Side-chain replacements in a minibinder against a DUF4625 domain-containing protein

Target, a DUF4625 domain-containing protein from Bacteroidota: MKKLLLFIFVLGAVNMACTDRDDDPTAVNIRIKNSSTIQFDEVVVGDEEHLYEDLAQDSFSEYKEYEMAYRYAYIRITSGEESFVLQPIDFVGEEELPFGLYTYDLNLTEEGEVTLEFVID

Starting minibinder: SPVFTDEELEDMLEEILDANRNKIYNRVKRVVRRLKKEATREDLIRFVEFVREYLEEFEERAAREGVSDEEYLIYMIMRRMYERFMEIIEEMQ

Backbone model:
Amino acid sequence: MKKLLLFIFVLGAVNMACTDRDDDPTAVNIRIKNSSTIQFDEVVVGDEEHLYEDLAQDSFSEYKEYEMAYRYAYIRITSGEESFVLQPIDFVGEEELPFGLYTYDLNLTEEGEVTLEFVID
Amino acid sequence: SPVFTDEELEDMLEEILDANRNKIYNRVKRVVRRLKKEATREDLIRFVEFVREYLEEFEERAAREGVSDEEYLIYMIMRRMYERFMEIIEEMQ
């Protein structure tokens, strides 16, 4: 019974995706979620061209378009006078994201390390 | 047969090395993207030889004089890129 309901749900989702494909994204779109306990005044992704501002705890930013992006990125978060960084060093093994909608879900450890959970929307 | 001249490969390396910490991520990604898409195995071998020369020269200078945190960041990225491209070269036989 549960397996049949799962198959029906999956088939329904596929039908909806097929009928909505005329509006498919034409770029890589990435938004930020602030899953930490603090305000993010600024979030820089990659370089200064991708700047997100005023991101309250537990909120999402708007999407921004990227020419190319990956599951990881350089991230710099500013909150008041504090700054926190995620700096990846391994670039060759990463695959470019296809066109779509994505979330970088950001958090902070107690030691001040940035964590990134990559979410396909 | 090779797609890139030695000069073109050296220019890609110089583009990365001319970066600061805020720009190095995008420069490395663009160079890596181009090489993964367009380079033959022979091109990659020649590119990693240029990278290895940089790594050796850096290590000698670092032992003699020390290096800044930013210079060390660039070195770590270049070393990792070298290692990954060597793995790819091995797989392309």
């Amino acid at each position: 019974m549960k397996k049949l309901l799962l198959f029906i749900f999956v088939l329904g989702a596929v039908n909806m995706a097929c009928t909505d494909r005329d509006d498919d994204p034409t770029a890589v779109n990435i938004r930020i979620k602030n899953s930490s306990t603090i305000q993010f005044d600024e979030v820089v992704v990659g370089d200064e061209e991708h700047l997100y501002e005023d991101l309250a705890q537990d909120s999402f930013s708007e999407y921004k378009e990227y020419e190319m992006a990956y599951r990881y990125a350089y991230i710099r978060i500013t909150s008041g006078e504090e700054s926190f960084v995620l700096q990846p060093i391994d670039f060759v093994g990463e695959e470019e994201l296809p066109f779509g909608l994505y979330t970088y879900d950001l958090n902070l450890t107690e030691e001040g390390e940035v964590t990134l959970e990559f979410v396909i929307d | 047969s090779p797609v890139f001249t030695d000069e073109e490969l050296e220019d890609m390396l110089e583009e990365i090395l001319d970066a600061n910490r805020n720009k190095i991520y995008n420069r490395v990604k663009r160079v890596v993207r181009r090489l993964k898409k367009e380079a033959t195995r022979e091109d990659l071998i020649r590119f990693v030889e240029f990278v290895r020369e940089y790594l050796e020269e850096f290590e000698e200078r670092a032992a003699r004089e020390g290096v800044s945190d930013e210079e060390y960041l660039i070195y770590m990225i270049m070393r990792r890129m070298y290692e990954r491209f060597m793995e790819i070269i091995e797989e392309m036989q």

All structures and binding outcomes below were predicted by computation, and none was measured in an assay.

1. D11E+Y25F+K29Y was made in the starting binder. D11, in helix 1, had no steady contact. In helix 2, Y25 lay against target G46, A73, Y74, P88 and F91, and K29 against target Y70 and F91. The mutant's predicted classification was affinity-neutral, and it was not kept. F25 lost target P88, Y29 added target M68, and the old residues' hydrogen bonds to the target backbone at Y72 and F91 disappeared. The added packing may have offset those losses.

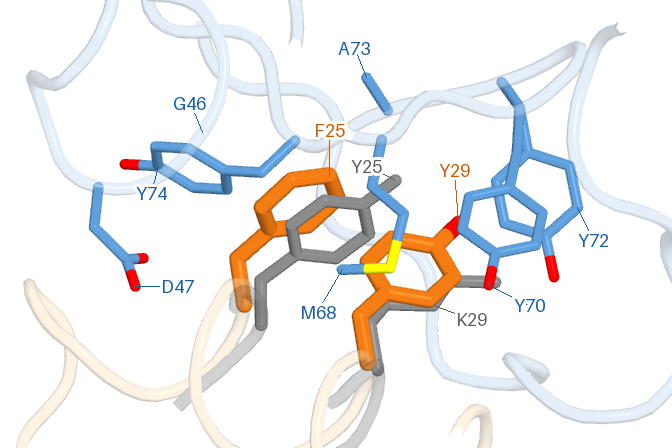
Y25F+K29Y, with old side chains gray, new ones orange, and target residues including G46, M68, Y70, Y72 and Y74 blue. The close-ups each come from a single predicted structure, whose polar contacts are dashed; the discussion ignores those that don't recur across predictions.

2. R80Q replaced a helix 4 arginine that rested on target I89 and D90 and formed a salt bridge with D90. Predicted binding was greatly diminished by it, and the starting design stayed. The variant could not be placed reliably on the target. Glutamine is uncharged, so losing the salt bridge was a plausible cause in this sequence.

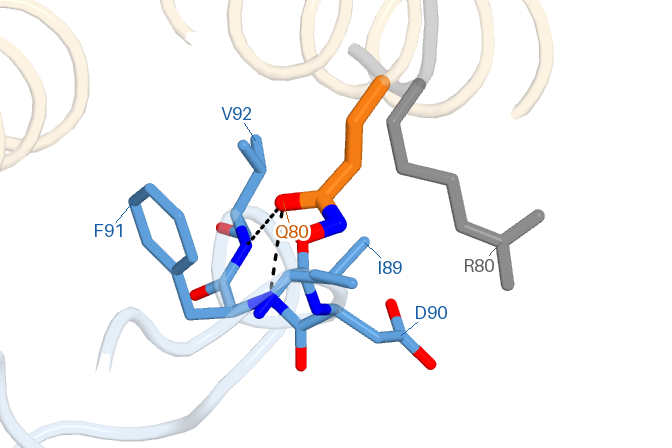
R80Q with target I89, D90, F91 and V92.

3. F85Y added a hydroxyl to a helix 4 ring that touched target V92. With it, the binder was predicted to bind better, and this became the best design so far. Y85 still touched only V92. Elsewhere, binder V32 reached target F91, binder R84 hydrogen-bonded to the target V92 backbone, and binder K36 exchanged its bond to that backbone for a salt bridge with target E95. The benefit may have come indirectly, through these neighbors.

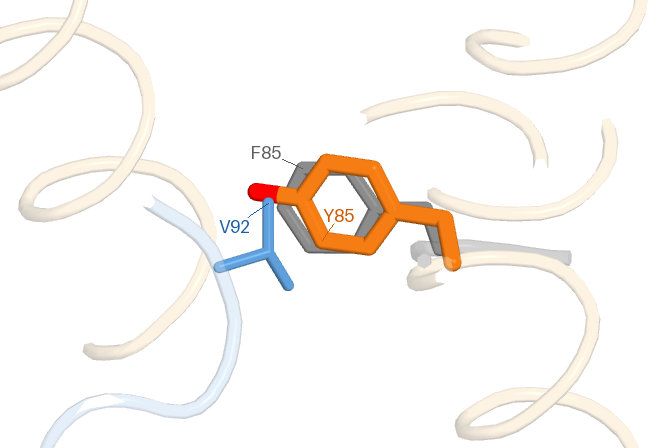
F85Y beside target V92.

4. N20L+R80Q+E91R was made in design 3. Binder N20 (helix 1) and E91 (helix 4) had no steady contacts, while R80 was salt-bridged to target D90. The variant was a far stronger predicted binder, and all three replacements were carried forward. L20 met target F91, Q80 lay against target I89 and D90, and R91 found no steady partner. Binder Y25 gained a hydrogen bond to target Q87 while leaving G46 and A73. R80Q alone had been damaging in design 2, so its effect apparently depended on the surrounding sequence. The new nonpolar contact, or the extra positive charge against an acidic target, may have compensated.

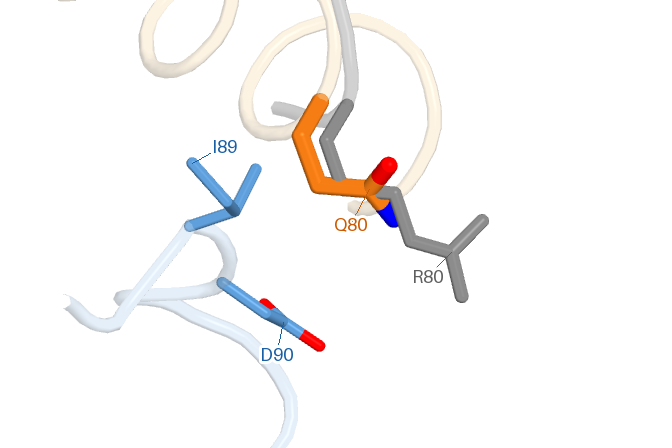
R80Q next to target I89 and D90.

5. K23Q+I24R+Y25M covered a loop and the start of helix 2. K23 had grazed target G46 and I24 target D47, while Y25 touched target Y74 and F91 and hydrogen-bonded to Q87. The effect on predicted binding was favorable, making this the best design so far. M25 kept Y74 and F91, added G46, and formed a backbone-to-backbone hydrogen bond with it. Q23 and R24 made only light contacts. Binder K29 bonded to the target Y72 backbone, and binder I77 and M81 reached target Q87 and F91 respectively, although L20 left F91. A flexible methionine may have let the helix sit closer, but its contribution was not isolated.

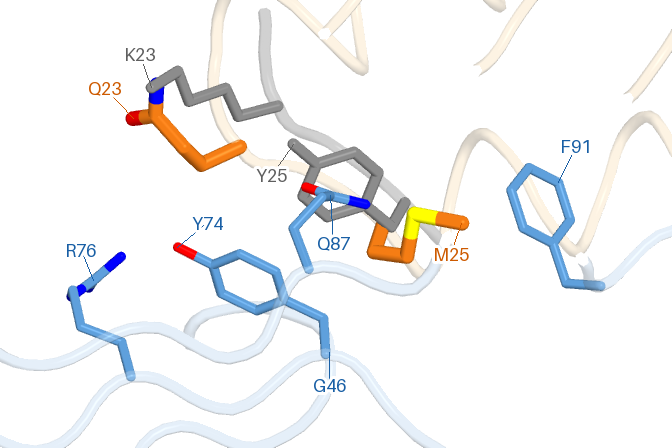
K23Q+Y25M with target G46, Y74, R76, Q87 and F91.

6. M25E+N26Q+R33E changed helix 2 of design 5. M25 had contacted target G46, Y74 and F91, N26 had hydrogen-bonded to target D47, and R33 had formed salt bridges with target E67 and E96. The mutant was computed to be strongly affinity-reducing and was dropped. No dependable binding arrangement emerged. Two new carboxylates facing an acidic surface probably caused repulsion, though the longer amide at position 26 may also have mattered.

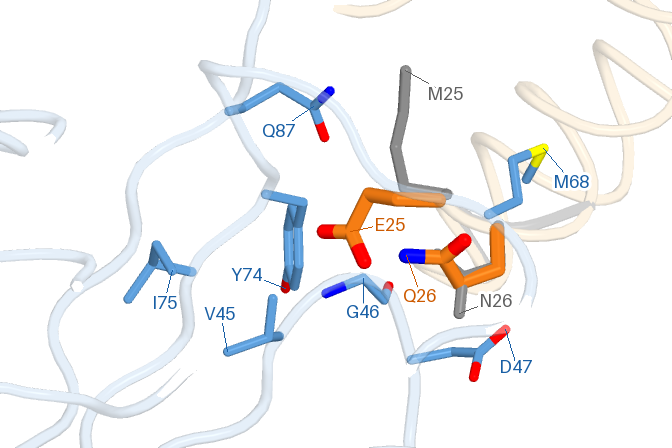
M25E+N26Q laid onto the earlier design's pose, with target G46, D47, M68, Y74 and Q87.

7. V32I enlarged a helix 2 residue that sat against target F91 and V92. Modelled binding was essentially unaffected by it, and valine was retained. I32 touched the same two residues, suggesting that this nonpolar patch had room for another carbon but offered it nothing new.

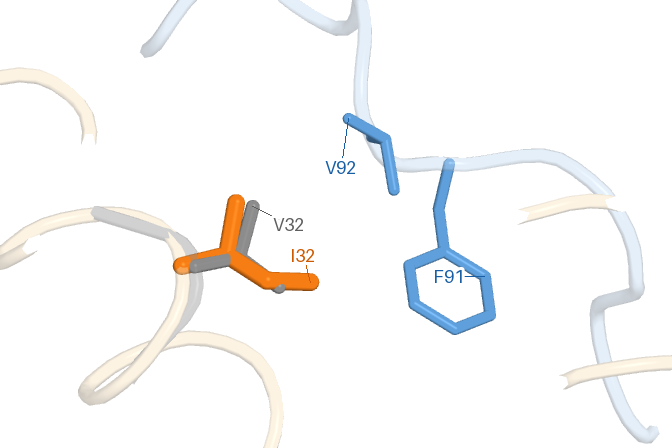
V32I against target F91 and V92.

8. L20H+R24K+M81V spanned helix 1, the loop and helix 4. L20 had no steady contact, R24 brushed target G46 and D47, and M81 lay on target F91 and V92. With these replacements, the binder was expected to bind far worse, so design 5 stayed. H20 and K24 made only glancing contacts, and V81 touched target D90 and V92 but not F91. Binder M25 also lost F91, and the hydrogen bonds to the target backbone at G46 and Y72 disappeared. New ones to target E49, D90 and E94 apparently did not compensate. Reduced cover of F91 was a possible cause, though no single replacement could be blamed.

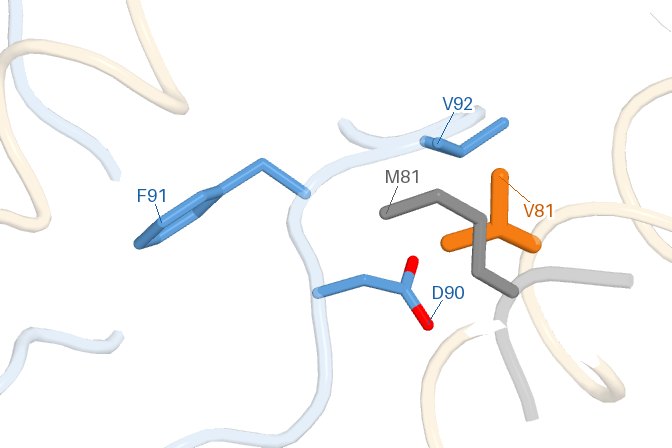
M81V with target D90, F91 and V92.

9. K36R replaced a helix 2 lysine that only just reached target E94 and E95. The variant was predicted to be about as effective a binder as the best design so far and was not adopted. R36 hydrogen-bonded to the E94 backbone and formed a salt bridge with E95. Such polar contacts compete with water, which may explain why they added so little.

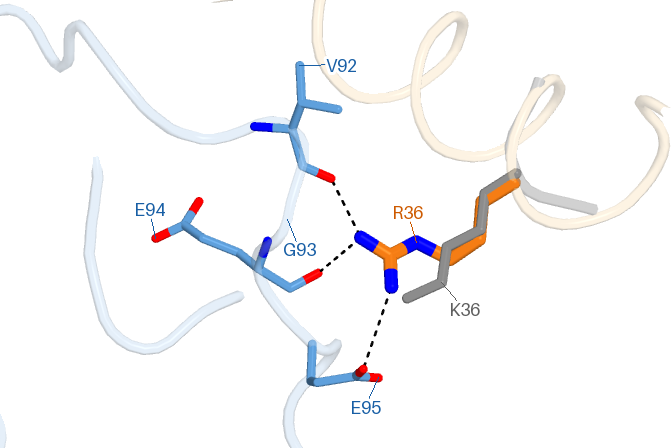
K36R near target V92, G93, E94 and E95.

10. Y85W put a larger ring in helix 4, where tyrosine touched target V92. The computed effect on binding was detrimental, and Y85 stayed. W85 still touched V92, and binder K36 even gained hydrogen bonds to the target backbone at V92 and E94. The contacts did not explain the decline.

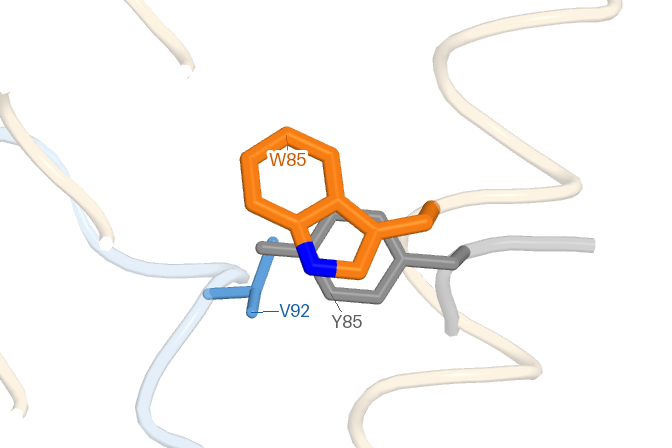
Y85W beside target V92.

11. Y85F removed the hydroxyl from the same tyrosine next to target V92. The mutant's predicted classification was affinity-reducing, and it was set aside. F85 kept V92, binder K36 gained the same backbone bonds as in design 10, and binder K37 formed a salt bridge with target E96. The result agreed with design 3 in favoring tyrosine, although no target contact of the hydroxyl accounted for the preference.

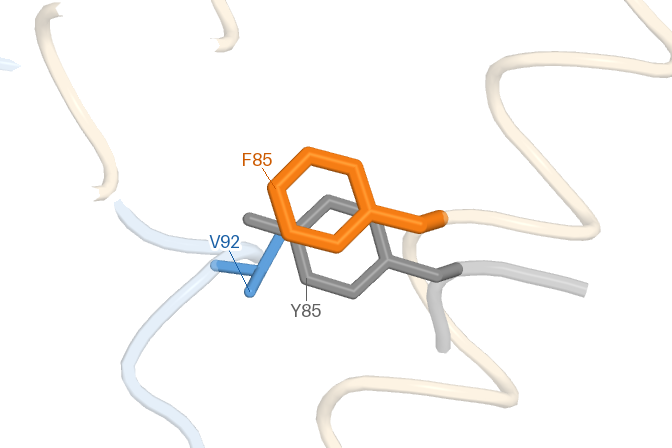
Y85F beside target V92.

12. R24A+R30K+L73F altered the loop, helix 2 and helix 4. R24 had grazed target G46 and D47, R30 had rested on target M68, and L73 on target Q87. Predicted binding was sharply diminished by the combination, which was discarded. The binder shifted on the target, and none of the new residues held a steady contact. Binder M25 lost its packing against target G46, K29 its contact with target F91, and R33 its salt bridge to target E67. The shift probably underlay the decline, but could not be traced to one replacement.

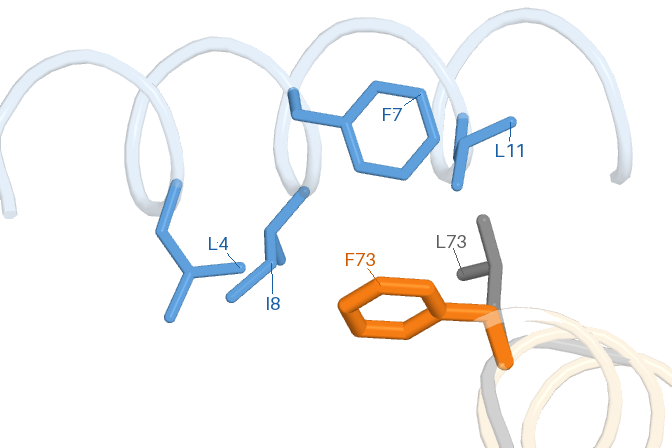
L73F, with the old binder laid onto the new pose and target L4, F7, I8 and L11 drawn.

13. R30E reversed the charge of the helix 2 residue lying against target M68. With this replacement alone, the binder was predicted to bind far worse, and R30 was kept. The variant had no well-defined position on the target. Although R30 had formed no salt bridge, target E49 and E67 lay in the vicinity and probably repelled the glutamate.

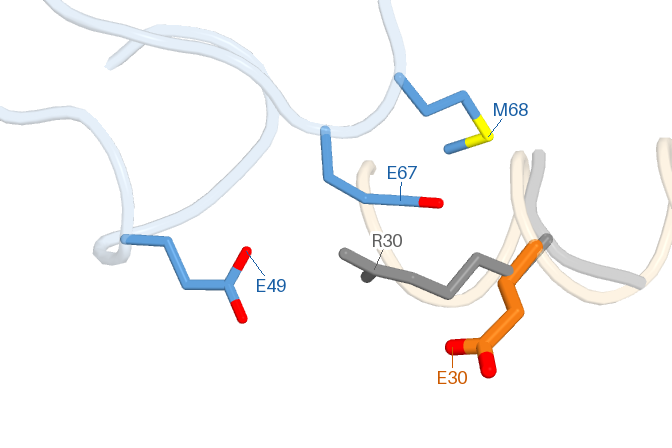
R30E laid onto the earlier design's pose, with target E49, E67 and M68.

14. R33K exchanged a helix 2 arginine that touched target M68 and formed salt bridges with target E67 and E96. As modelled, the variant was a roughly equal binder to the best design so far, which stayed unchanged. K33 kept M68 and the E96 bridge but lost E67. A long, positive side chain reaching E96 appeared to be enough.

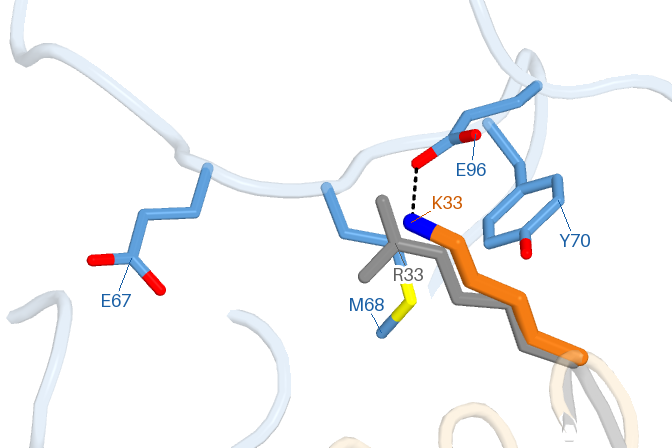
R33K with target E67, M68, Y70 and E96.

15. Q23H+R24M+R30Q changed the loop and helix 2. Q23 had lightly touched target G46, D47, Y74 and R76, R24 had brushed target G46 and D47, and R30 had lain on target M68. The effect on predicted binding was highly detrimental, and nothing was carried forward. Contacts changed little: H23 and M24 remained marginal, and Q30 kept M68. Removing two positive charges near an acidic surface was a likelier explanation than lost packing.

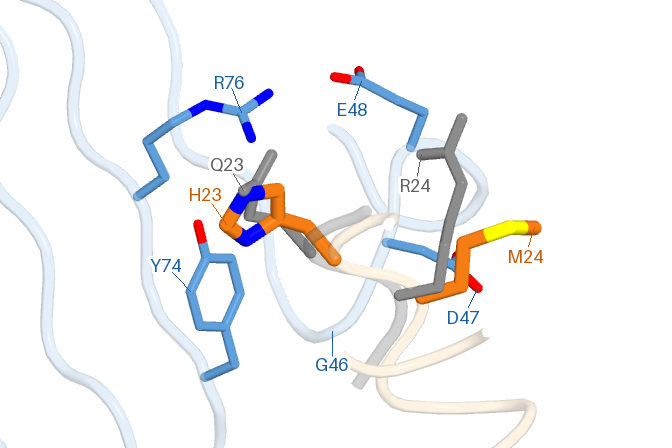
Q23H+R24M with target G46, D47, E48, Y74 and R76.

16. V32Y+L73Q+I77F replaced aliphatic residues in helices 2 and 4. V32 had touched target F91 and V92, L73 target Q87, and I77 target Q87, I89 and F91. The prediction classed the mutant as strongly affinity-reducing, and design 5 stayed. No reliable complex was obtained. Two added aromatic rings may have crowded target F91, though their effect could not be separated from that of the polar residue at position 73.

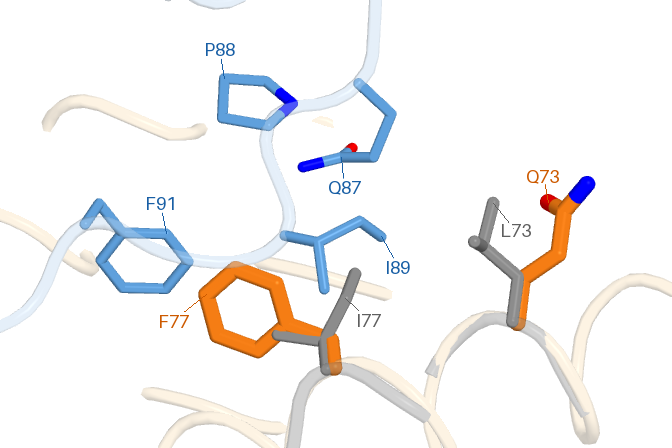
L73Q+I77F laid onto the earlier design's pose, with target Q87, P88, I89 and F91.

17. M25T+N26S+Q80K also involved helices 2 and 4. M25 had lain against target G46, Y74 and F91, N26 against target G46 and D47, and Q80 against target I89 and D90. Computed binding was greatly diminished by the set, which was not kept. The binder's placement was too uncertain to assign contacts. Threonine and serine may have been too short to preserve the aromatic packing and the D47 hydrogen bond, while the role of K80 remained unresolved.

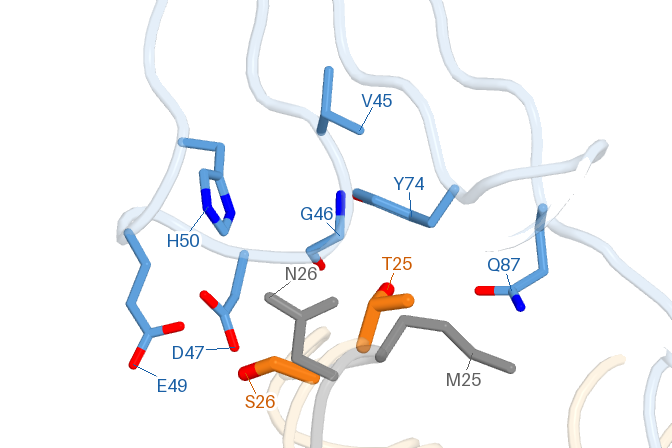
M25T+N26S laid onto the earlier design's pose, with target V45, G46, D47, Y74 and Q87.

18. M81I introduced a branched side chain in helix 4, where methionine touched target F91 and V92. With it, the binder was expected to bind about equally well, and M81 was retained. I81 kept both contacts, unlike the shorter valine in design 8. Nonpolar reach to F91 may have mattered more than the exact shape.

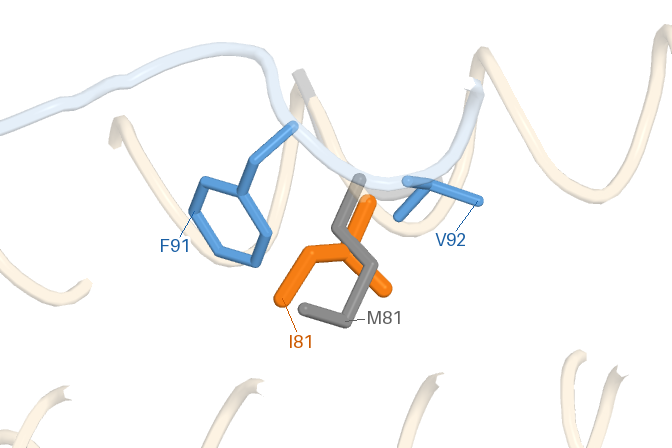
M81I against target F91 and V92.

19. N26H+R27N+R30I lay wholly in helix 2. N26 had touched target G46 and hydrogen-bonded to D47, R27 had grazed target D47, and R30 had rested on target M68. The modelled effect on binding was detrimental, and the replacements were dropped. H26 and I30 made only faint contacts, N27 had no steady one, and binder K29 lost its bond to the target Y72 backbone. Lost hydrogen bonds and lost positive charge could both have contributed.

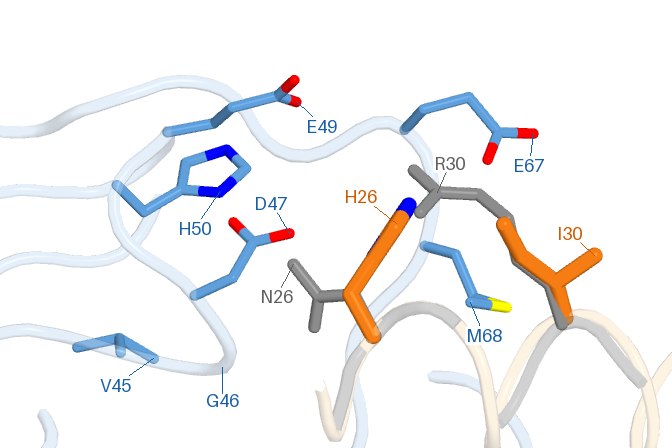
N26H+R30I with target G46, D47, E49, E67 and M68.

The best design overall was design 5, carrying N20L+K23Q+I24R+Y25M+R80Q+F85Y+E91R. It was predicted to bind far better than the starting design, with a confidently modelled interface.

Final sequence: SPVFTDEELEDMLEEILDALRNQRMNRVKRVVRRLKKEATREDLIRFVEFVREYLEEFEERAAREGVSDEEYLIYMIMRQMYERYMEIIERMQ

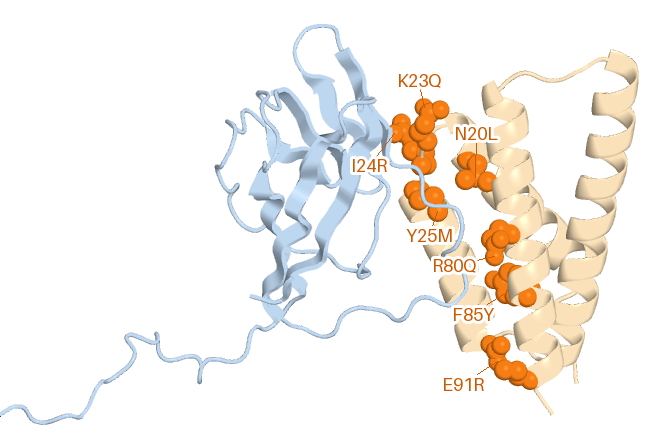
The whole final complex, with the target pale blue, the binder pale orange and side chains that differ from the start as orange spheres.

The predictions favored a binder that surrounded target F91 and V92 with nonpolar side chains from helices 2 and 4: M25, V28, V32, I77 and M81. Isoleucine was tolerated at binder positions 32 and 81, while position 85, beside target V92, favored tyrosine over both phenylalanine and tryptophan. Hydrogen bonds bordered this patch, from the binder M25 backbone to target G46, from N26 to target D47, and from K29 to the target Y72 backbone. Along helix 4, L73 rested on target Q87 and R84 paired with target D90. Glutamine at binder position 80 was acceptable only alongside other replacements.

Toward the target's acidic residues, the predictions favored positive charge. Arginine or lysine served at binder position 33, opposite target E96, although an added salt bridge from position 36 brought no clear gain. Arginine was the safest choice at positions 24 and 30, since every design that removed either fared worse, even with lysine in its place, but only R30E was tested alone. The predictions argued against acidic residues on the contact face of helix 2 and, on the evidence of combined replacements only, against short side chains at binder positions 25, 26 and 81 and aromatic rings at 32, 73 and 77.